The target is the head protein from Corallococcus: MDALQFIHDMGQSQLFRTYHQGIEEHEPPFVFASFETRAEADAWLMAQTPVPDRASVLVAGEYFTVMDLPELGVGTRRLLSSPILKFYLEDMREKAGAPVALFSTREEAETWLREQPEPPRQVVVHVDGKPYLAAYHHRIQLRVLYPLPDAKPPGRREEDPR

The starting minibinder is: MLKKKVLKKLLKYFIQELEKYKLYIKKKKFEYAVDFFVENFKELGFTLADILEVIREMIDSFASSDDKDSEDLKILKAMYKIVKKKYDSS

Predicted structure:
């Protein structure tokens, strides 16, 4: 049996198109809460009643899912790394068009985003020549700059001037 | 004992997430998703050998039932290949 071939065949169907359209027309992935450090996130998690099981949180810009694992006995609450944001940013990188603004430093871009009176849910900006997603997670009023990943390896492009 | 039960629970959740977000559609995304979950399992104290053993047990469980063609089984088999490759490379 060729499970990898099956997965590839499924991905070339209508499911890929529906998934892609949903991402384009909506806000960045849901964020229930955001923390600067893992220690802060862990303390927050221990204090929750009830446990927000399966909620998505950011910890230092990384995406995690809350899991309640009573089978572990002591310390049943965990933050598990989630690939959802990573894949979203990869898709946004592939679709990235012209940026709405250019900045030399991350601090300049963060100041610009903080000062937007009605921030859009997401726009592309450039910081030091690299693309970022300037996102607004409206439910928690959080403004974040996500670096977009490199598209694909350059592969010795033949576009260099001759 | 309880560690295997936790690992099976997490694997079932992982498969549900893959299906929900269609992360199994592209091979590259699927491989990255498996990497994320492998790292989560390691943080909980599971080795690659533990993960392989439980995946195989879950695959065998499907093979002994009438659920041989399930999407879950296909995903489990694909996960096994990826984790096995990591194990053999480590």

All structures and binding outcomes here are computed predictions, not measurements.

Good or bad for predicted binding: Y21E/F36H?

Result: Good. In the binder's second helix, His36 gives up Phe36's contact with target Lys86 but hydrogen-bonds to target Ser81, suggesting that a polar ring suits this spot. In the first helix, Glu21 touches target Ile84, as tyrosine does. The pose shifts, and neither replacement can be credited alone. This candidate becomes the template, the design on which further replacements are made and judged.

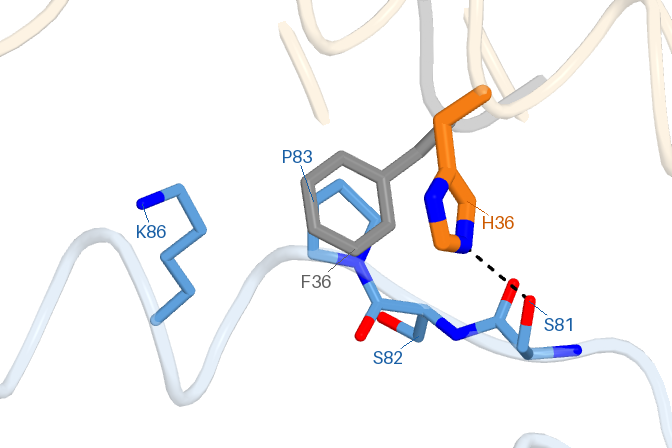
F36H beside target Ser81, Ser82, Pro83 and Lys86, with the old side chain gray, the new one orange and target residues blue. Here and below, any dashes link polar atoms that lie close in one sampled model; a bond that most other predictions lack is treated as absent in the text.

Is V6A/K29Q a predicted improvement over the template?

Result: No, it's on par. In the first helix, Ala6 keeps valine's contact with target Leu72 but loses Glu71. In the second, Gln29 trades lysine's salt bridge to target Asp91 for a hydrogen bond to Glu90, perhaps an even exchange. The template stays.

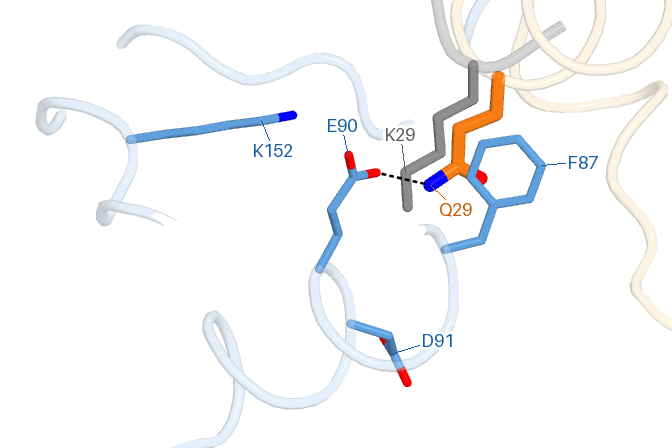
K29Q with target Phe87, Glu90, Asp91 and Lys152.

Is modelled binding worse or better with V6T/Y24L?

Result: Neither; it is about unchanged. Binder Thr6 retains target Leu72 and lets go of Glu71, apparently at little cost. Binder loop position 24 makes no consistent contact as tyrosine or leucine. Neither replacement is kept.

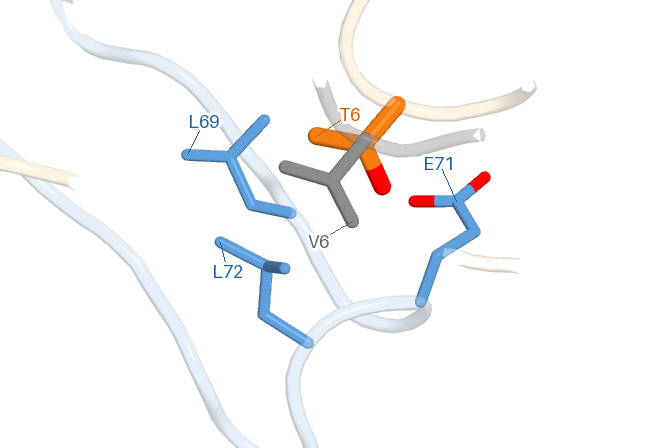
V6T near target Leu69, Glu71 and Leu72.

Is L10F/K29N expected to outperform the template at binding?

Result: No, it underperforms badly. In the first helix, Phe10 adds target Leu80 to leucine's contacts with Met67 and Leu69, but the pose shifts and binder Tyr13 loses its packing against target Thr65. The ring may be too bulky, although binder Asn29 also swaps the salt bridge to target Asp91 for a hydrogen bond to Glu90.

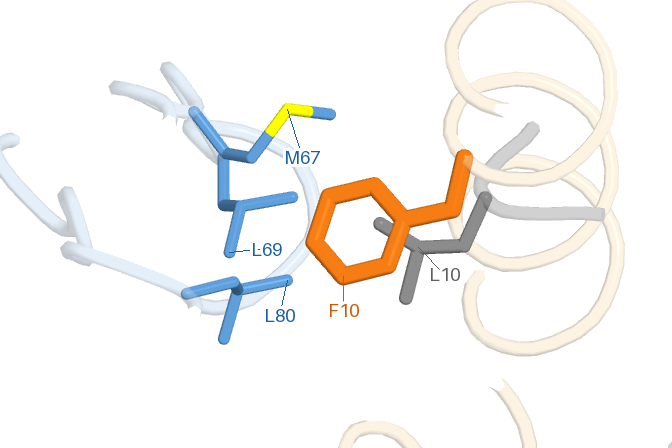
L10F among target Met67, Leu69 and Leu80.

Would E17M/H36A make any difference to predicted binding?

Result: No, essentially none, and the template stands. Binder Ala36 loses all of histidine's contacts, including the hydrogen bonds to target Ser81. In the first helix, Met17 rests against target Ile84, which glutamate only grazes, so nonpolar contact may offset the loss.

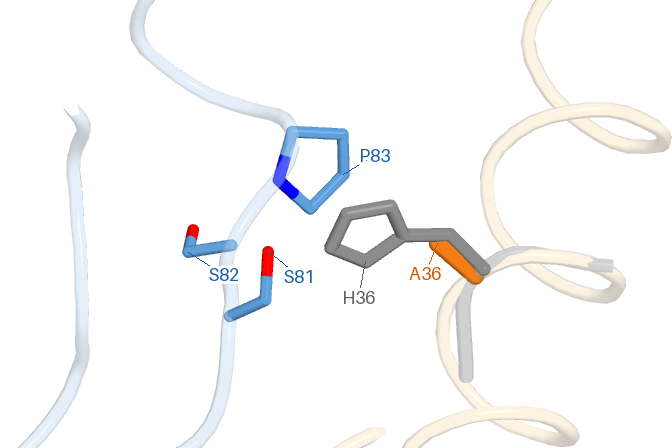
H36A beside target Ser81, Ser82 and Pro83.

With Q16W/L44D, would you expect a stronger or weaker binder?

Result: Much weaker in the prediction. In the first helix, Trp16 lies against target Arg54 without glutamine's hydrogen bond. In the second, Asp44 forms a salt bridge with target Arg78 but gives up leucine's packing against Arg78 and Leu80. The pose shifts, and the new charge pair seemingly cannot repay these losses.

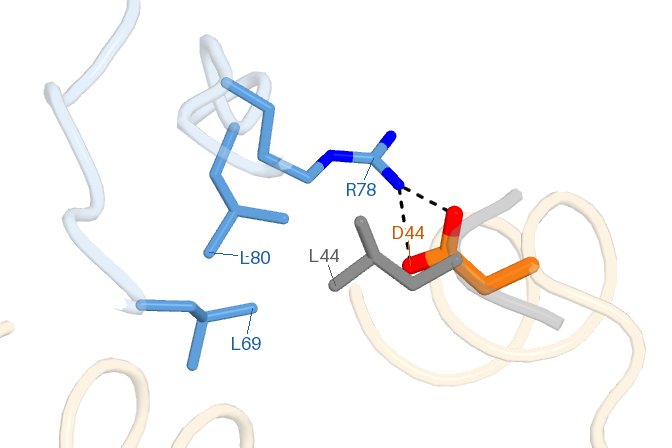
L44D with target Leu69, Arg78 and Leu80.

Good or bad for computed binding: L2N/V6A?

Result: Good. In the binder's opening loop, Leu2 only brushes target Glu71, whereas Asn2 makes a backbone-to-backbone hydrogen bond with it. Binder Ala6 leaves Glu71 but keeps target Leu72, now joined by binder Met1 and Phe46. Since V6A brings no gain alongside K29Q, Asn2 or the pairing probably matters. This candidate becomes the template.

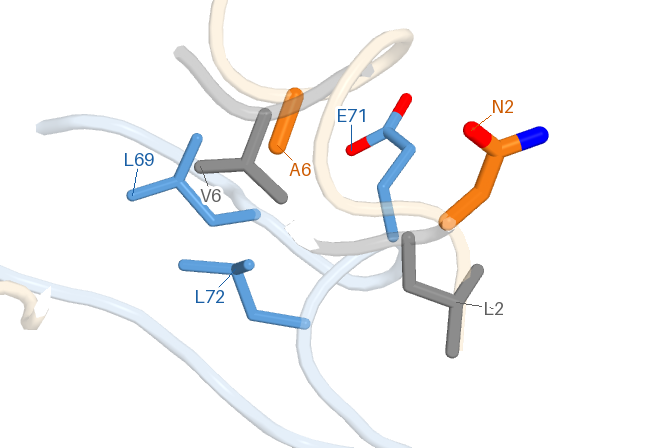
L2N and V6A near target Leu69, Glu71 and Leu72.

Is L10I/K29Q an improvement in predicted binding?

Result: No, it's a step backward. Binder Ile10 keeps target Leu69 but exchanges Met67 for Leu80, and binder Phe46 leaves target Leu72. Binder Gln29 repeats its previously tolerated trade, so isoleucine's different branching is the likelier cause.

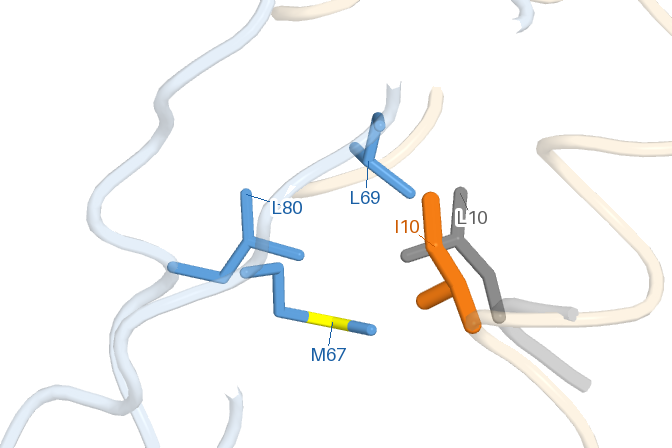
L10I among target Met67, Leu69 and Leu80.

Is binding expected to be worse or better with E17K/K29Q?

Result: Neither, so the template remains. Binder position 17 only skims the target with either charge, which may explain its tolerance. Binder Gln29 still touches target Phe87 and again switches from Asp91 to Glu90.

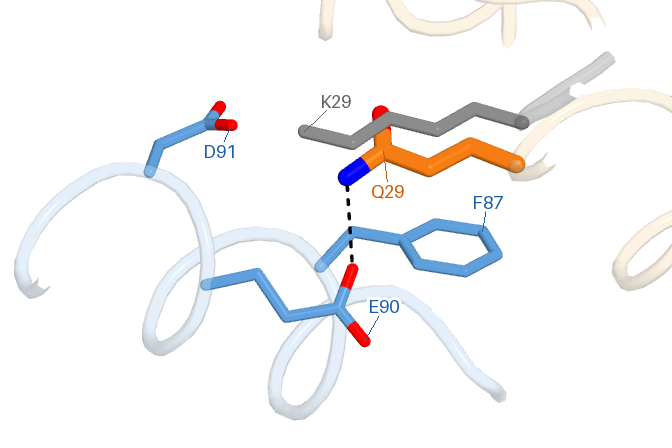
K29Q beside target Phe87, Glu90 and Asp91.

Does A6H/N40S outperform the template in modelled binding?

Result: No, it falls far short. The candidate cannot be placed reliably, so its contacts are unknown. Histidine may crowd the spot where binder Ala6 meets target Leu72. In the second helix, serine may be too short to reproduce Asn40's contact with target Leu80 and hydrogen bond to the Ser81 backbone.

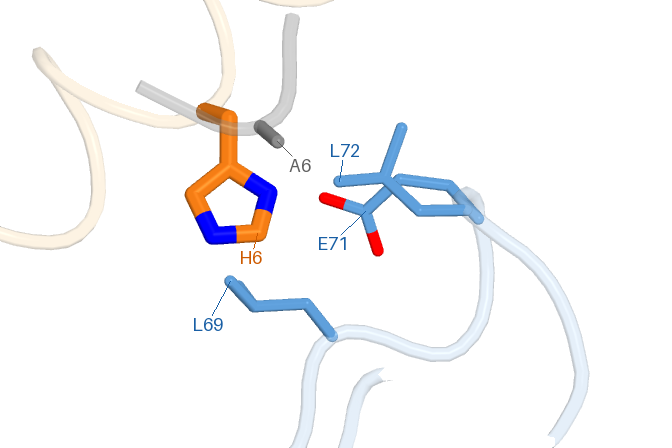
A6H near target Leu69, Glu71 and Leu72.

Would A6M/Y32F be predicted to bind any differently from the template?

Result: Yes, far more weakly. In the second helix, Phe32 preserves tyrosine's contacts with target Pro83, Lys86 and Phe87. Binder Met6 reaches beyond target Leu72 to Leu69 and Glu71, but binder Asn2 and Lys9 lose their hydrogen bonds to the target backbone. Methionine may wedge this end apart, though a role for tyrosine's hydroxyl cannot be excluded.

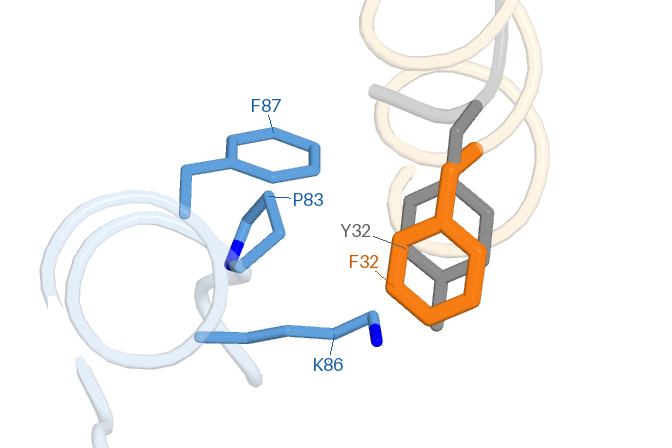
Y32F with target Pro83, Lys86 and Phe87.

If L23G/L44R were made, would you predict a stronger or weaker binder?

Result: Much weaker, with no dependable pose to inspect. In the template, loop residue Leu23 touches target Phe87, and binder Leu44 meets target Leu69, Arg78 and Leu80. Glycine removes a nonpolar side chain, while arginine could bring like charge near target Arg78; either might be responsible.

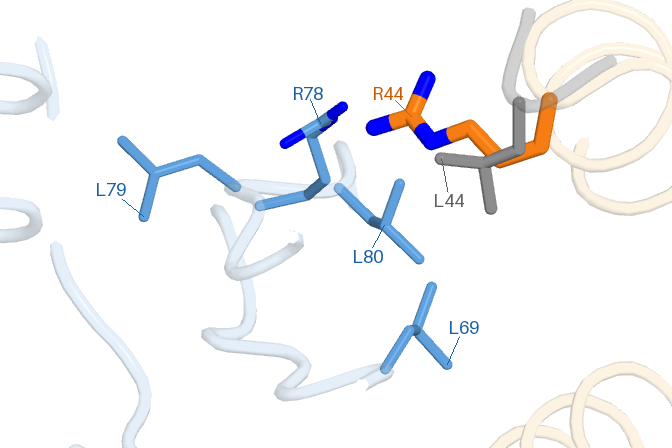
L44R beside target Leu69, Arg78, Leu79 and Leu80.

Good or bad for modelled binding: Y32P/A33L?

Result: Bad. Binder Pro32 loses tyrosine's hold on target Pro83, Lys86 and Phe87, and proline, lacking a backbone amide hydrogen, may also distort the helix. Next door, binder Leu33 adds target Pro83 to alanine's contact with Phe87.

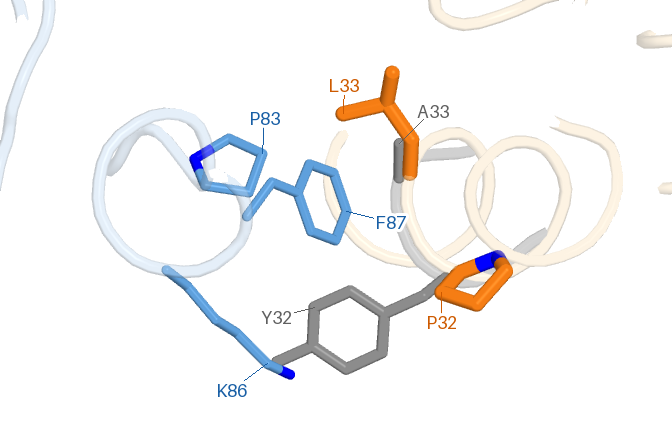
Y32P and A33L with target Pro83, Lys86 and Phe87.

Is K9A/L10R expected to improve on the template's binding?

Result: No, it's a large step backward. In the first helix, Ala9 loses lysine's hydrogen bond to the backbone of target Asp68. Binder Arg10 takes that bond over, keeps target Met67 and Leu69, and forms a salt bridge with Asp53. However, binder Met1, Asn2 and Lys5 lose contacts with target Glu71 or Leu72. Fitting a charge onto this nonpolar patch may unsettle the nearby interface.

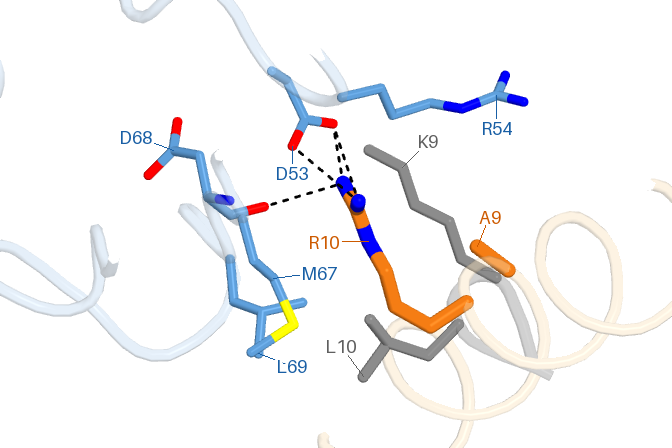
K9A and L10R near target Asp53, Met67, Asp68 and Leu69, with the old binder laid onto the new pose.

Is computed binding worse or better with A6F/Y13S?

Result: Far worse, and no trustworthy pose emerges. In the template's first helix, Tyr13 lies against target Arg54, Thr65 and Met67 and hydrogen-bonds to Thr65. Serine probably cannot span that surface, but crowding by binder Phe6 could also explain the drop.

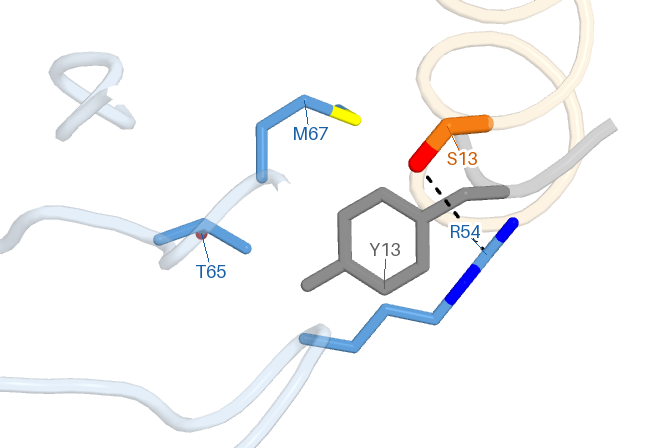
Y13S beside target Arg54, Thr65 and Met67.

Is A6N/H36F predicted to outperform the template?

Result: No, it underperforms severely, and its placement is too uncertain to assign contacts. Binder Phe36 cannot make histidine's side-chain hydrogen bonds to target Ser81. Yet the starting design docks with phenylalanine there, and H36A is tolerated alongside E17M, so suspicion also falls on binder Asn6, a polar group where alanine meets target Leu72.

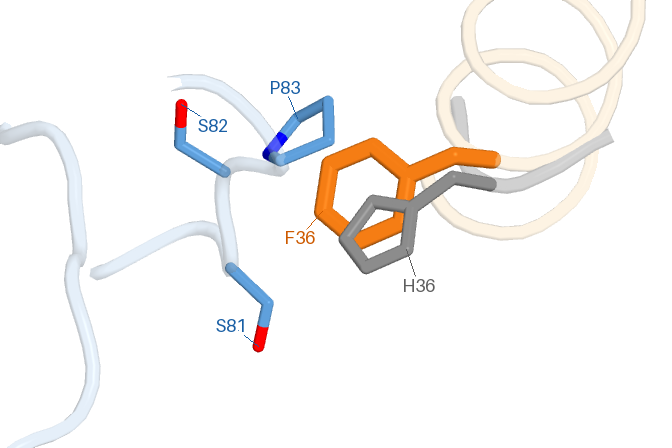
H36F with target Ser81, Ser82 and Pro83.

Would K28R/A33L change the expected binding?

Result: No, hardly at all, and it is not adopted. In the second helix, Arg28 trades lysine's contact with target Glu159 for a salt bridge to Glu90, possibly offset by nearby target Lys152. Binder Leu33 again gains target Pro83, while binder Phe37 loses it. Leucine's tolerance here suggests that proline causes the Y32P/A33L decline.

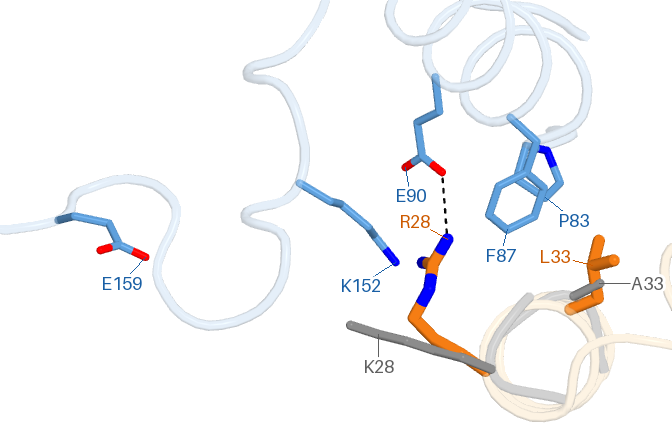
K28R and A33L near target Pro83, Phe87, Glu90, Lys152 and Glu159.

The best design carries L2N/V6A/Y21E/F36H, has a confidently modelled interface and is predicted to bind far better than the start: MNKKKALKKLLKYFIQELEKEKLYIKKKKFEYAVDHFVENFKELGFTLADILEVIREMIDSFASSDDKDSEDLKILKAMYKIVKKKYDSS

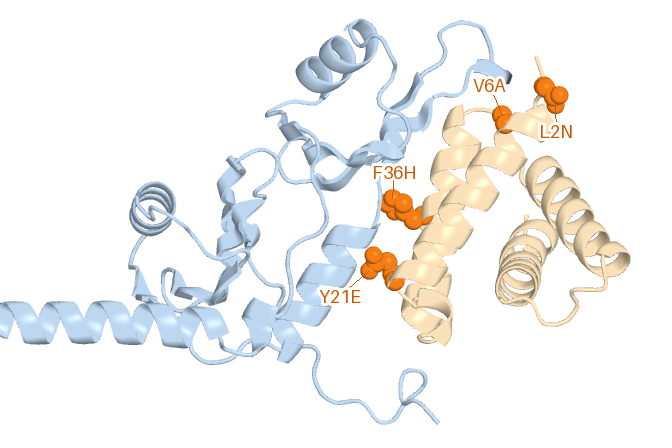
The whole final complex, with the target pale blue, the binder pale orange and the side chains of L2N/V6A/Y21E/F36H as orange spheres.

The predictions favor a binder that covers the target's nonpolar patches and hydrogen-bonds to the backbone beside them, though paired replacements make each position's preference an inference. At the binder's N-terminal end, they favor Asn2 against target Glu71, a small residue such as Ala6 against target Leu72, and Lys9 reaching the backbone of target Asp68. Binder Leu10 suits target Met67 and Leu69, and the large ring of binder Tyr13 suits target Arg54 and Thr65.

Farther along, they favor binder Leu23 and Tyr32 around target Phe87, polar His36 and Asn40 at target Ser81, and nonpolar Leu44 against target Leu80. Binder positions 17, 24, 28, 29 and 33 appear more forgiving. The predictions argue against bulk at binder position 6, reshaping Leu10, charge at 10 or 44, and proline at 32, even when the candidate gains a new contact or salt bridge.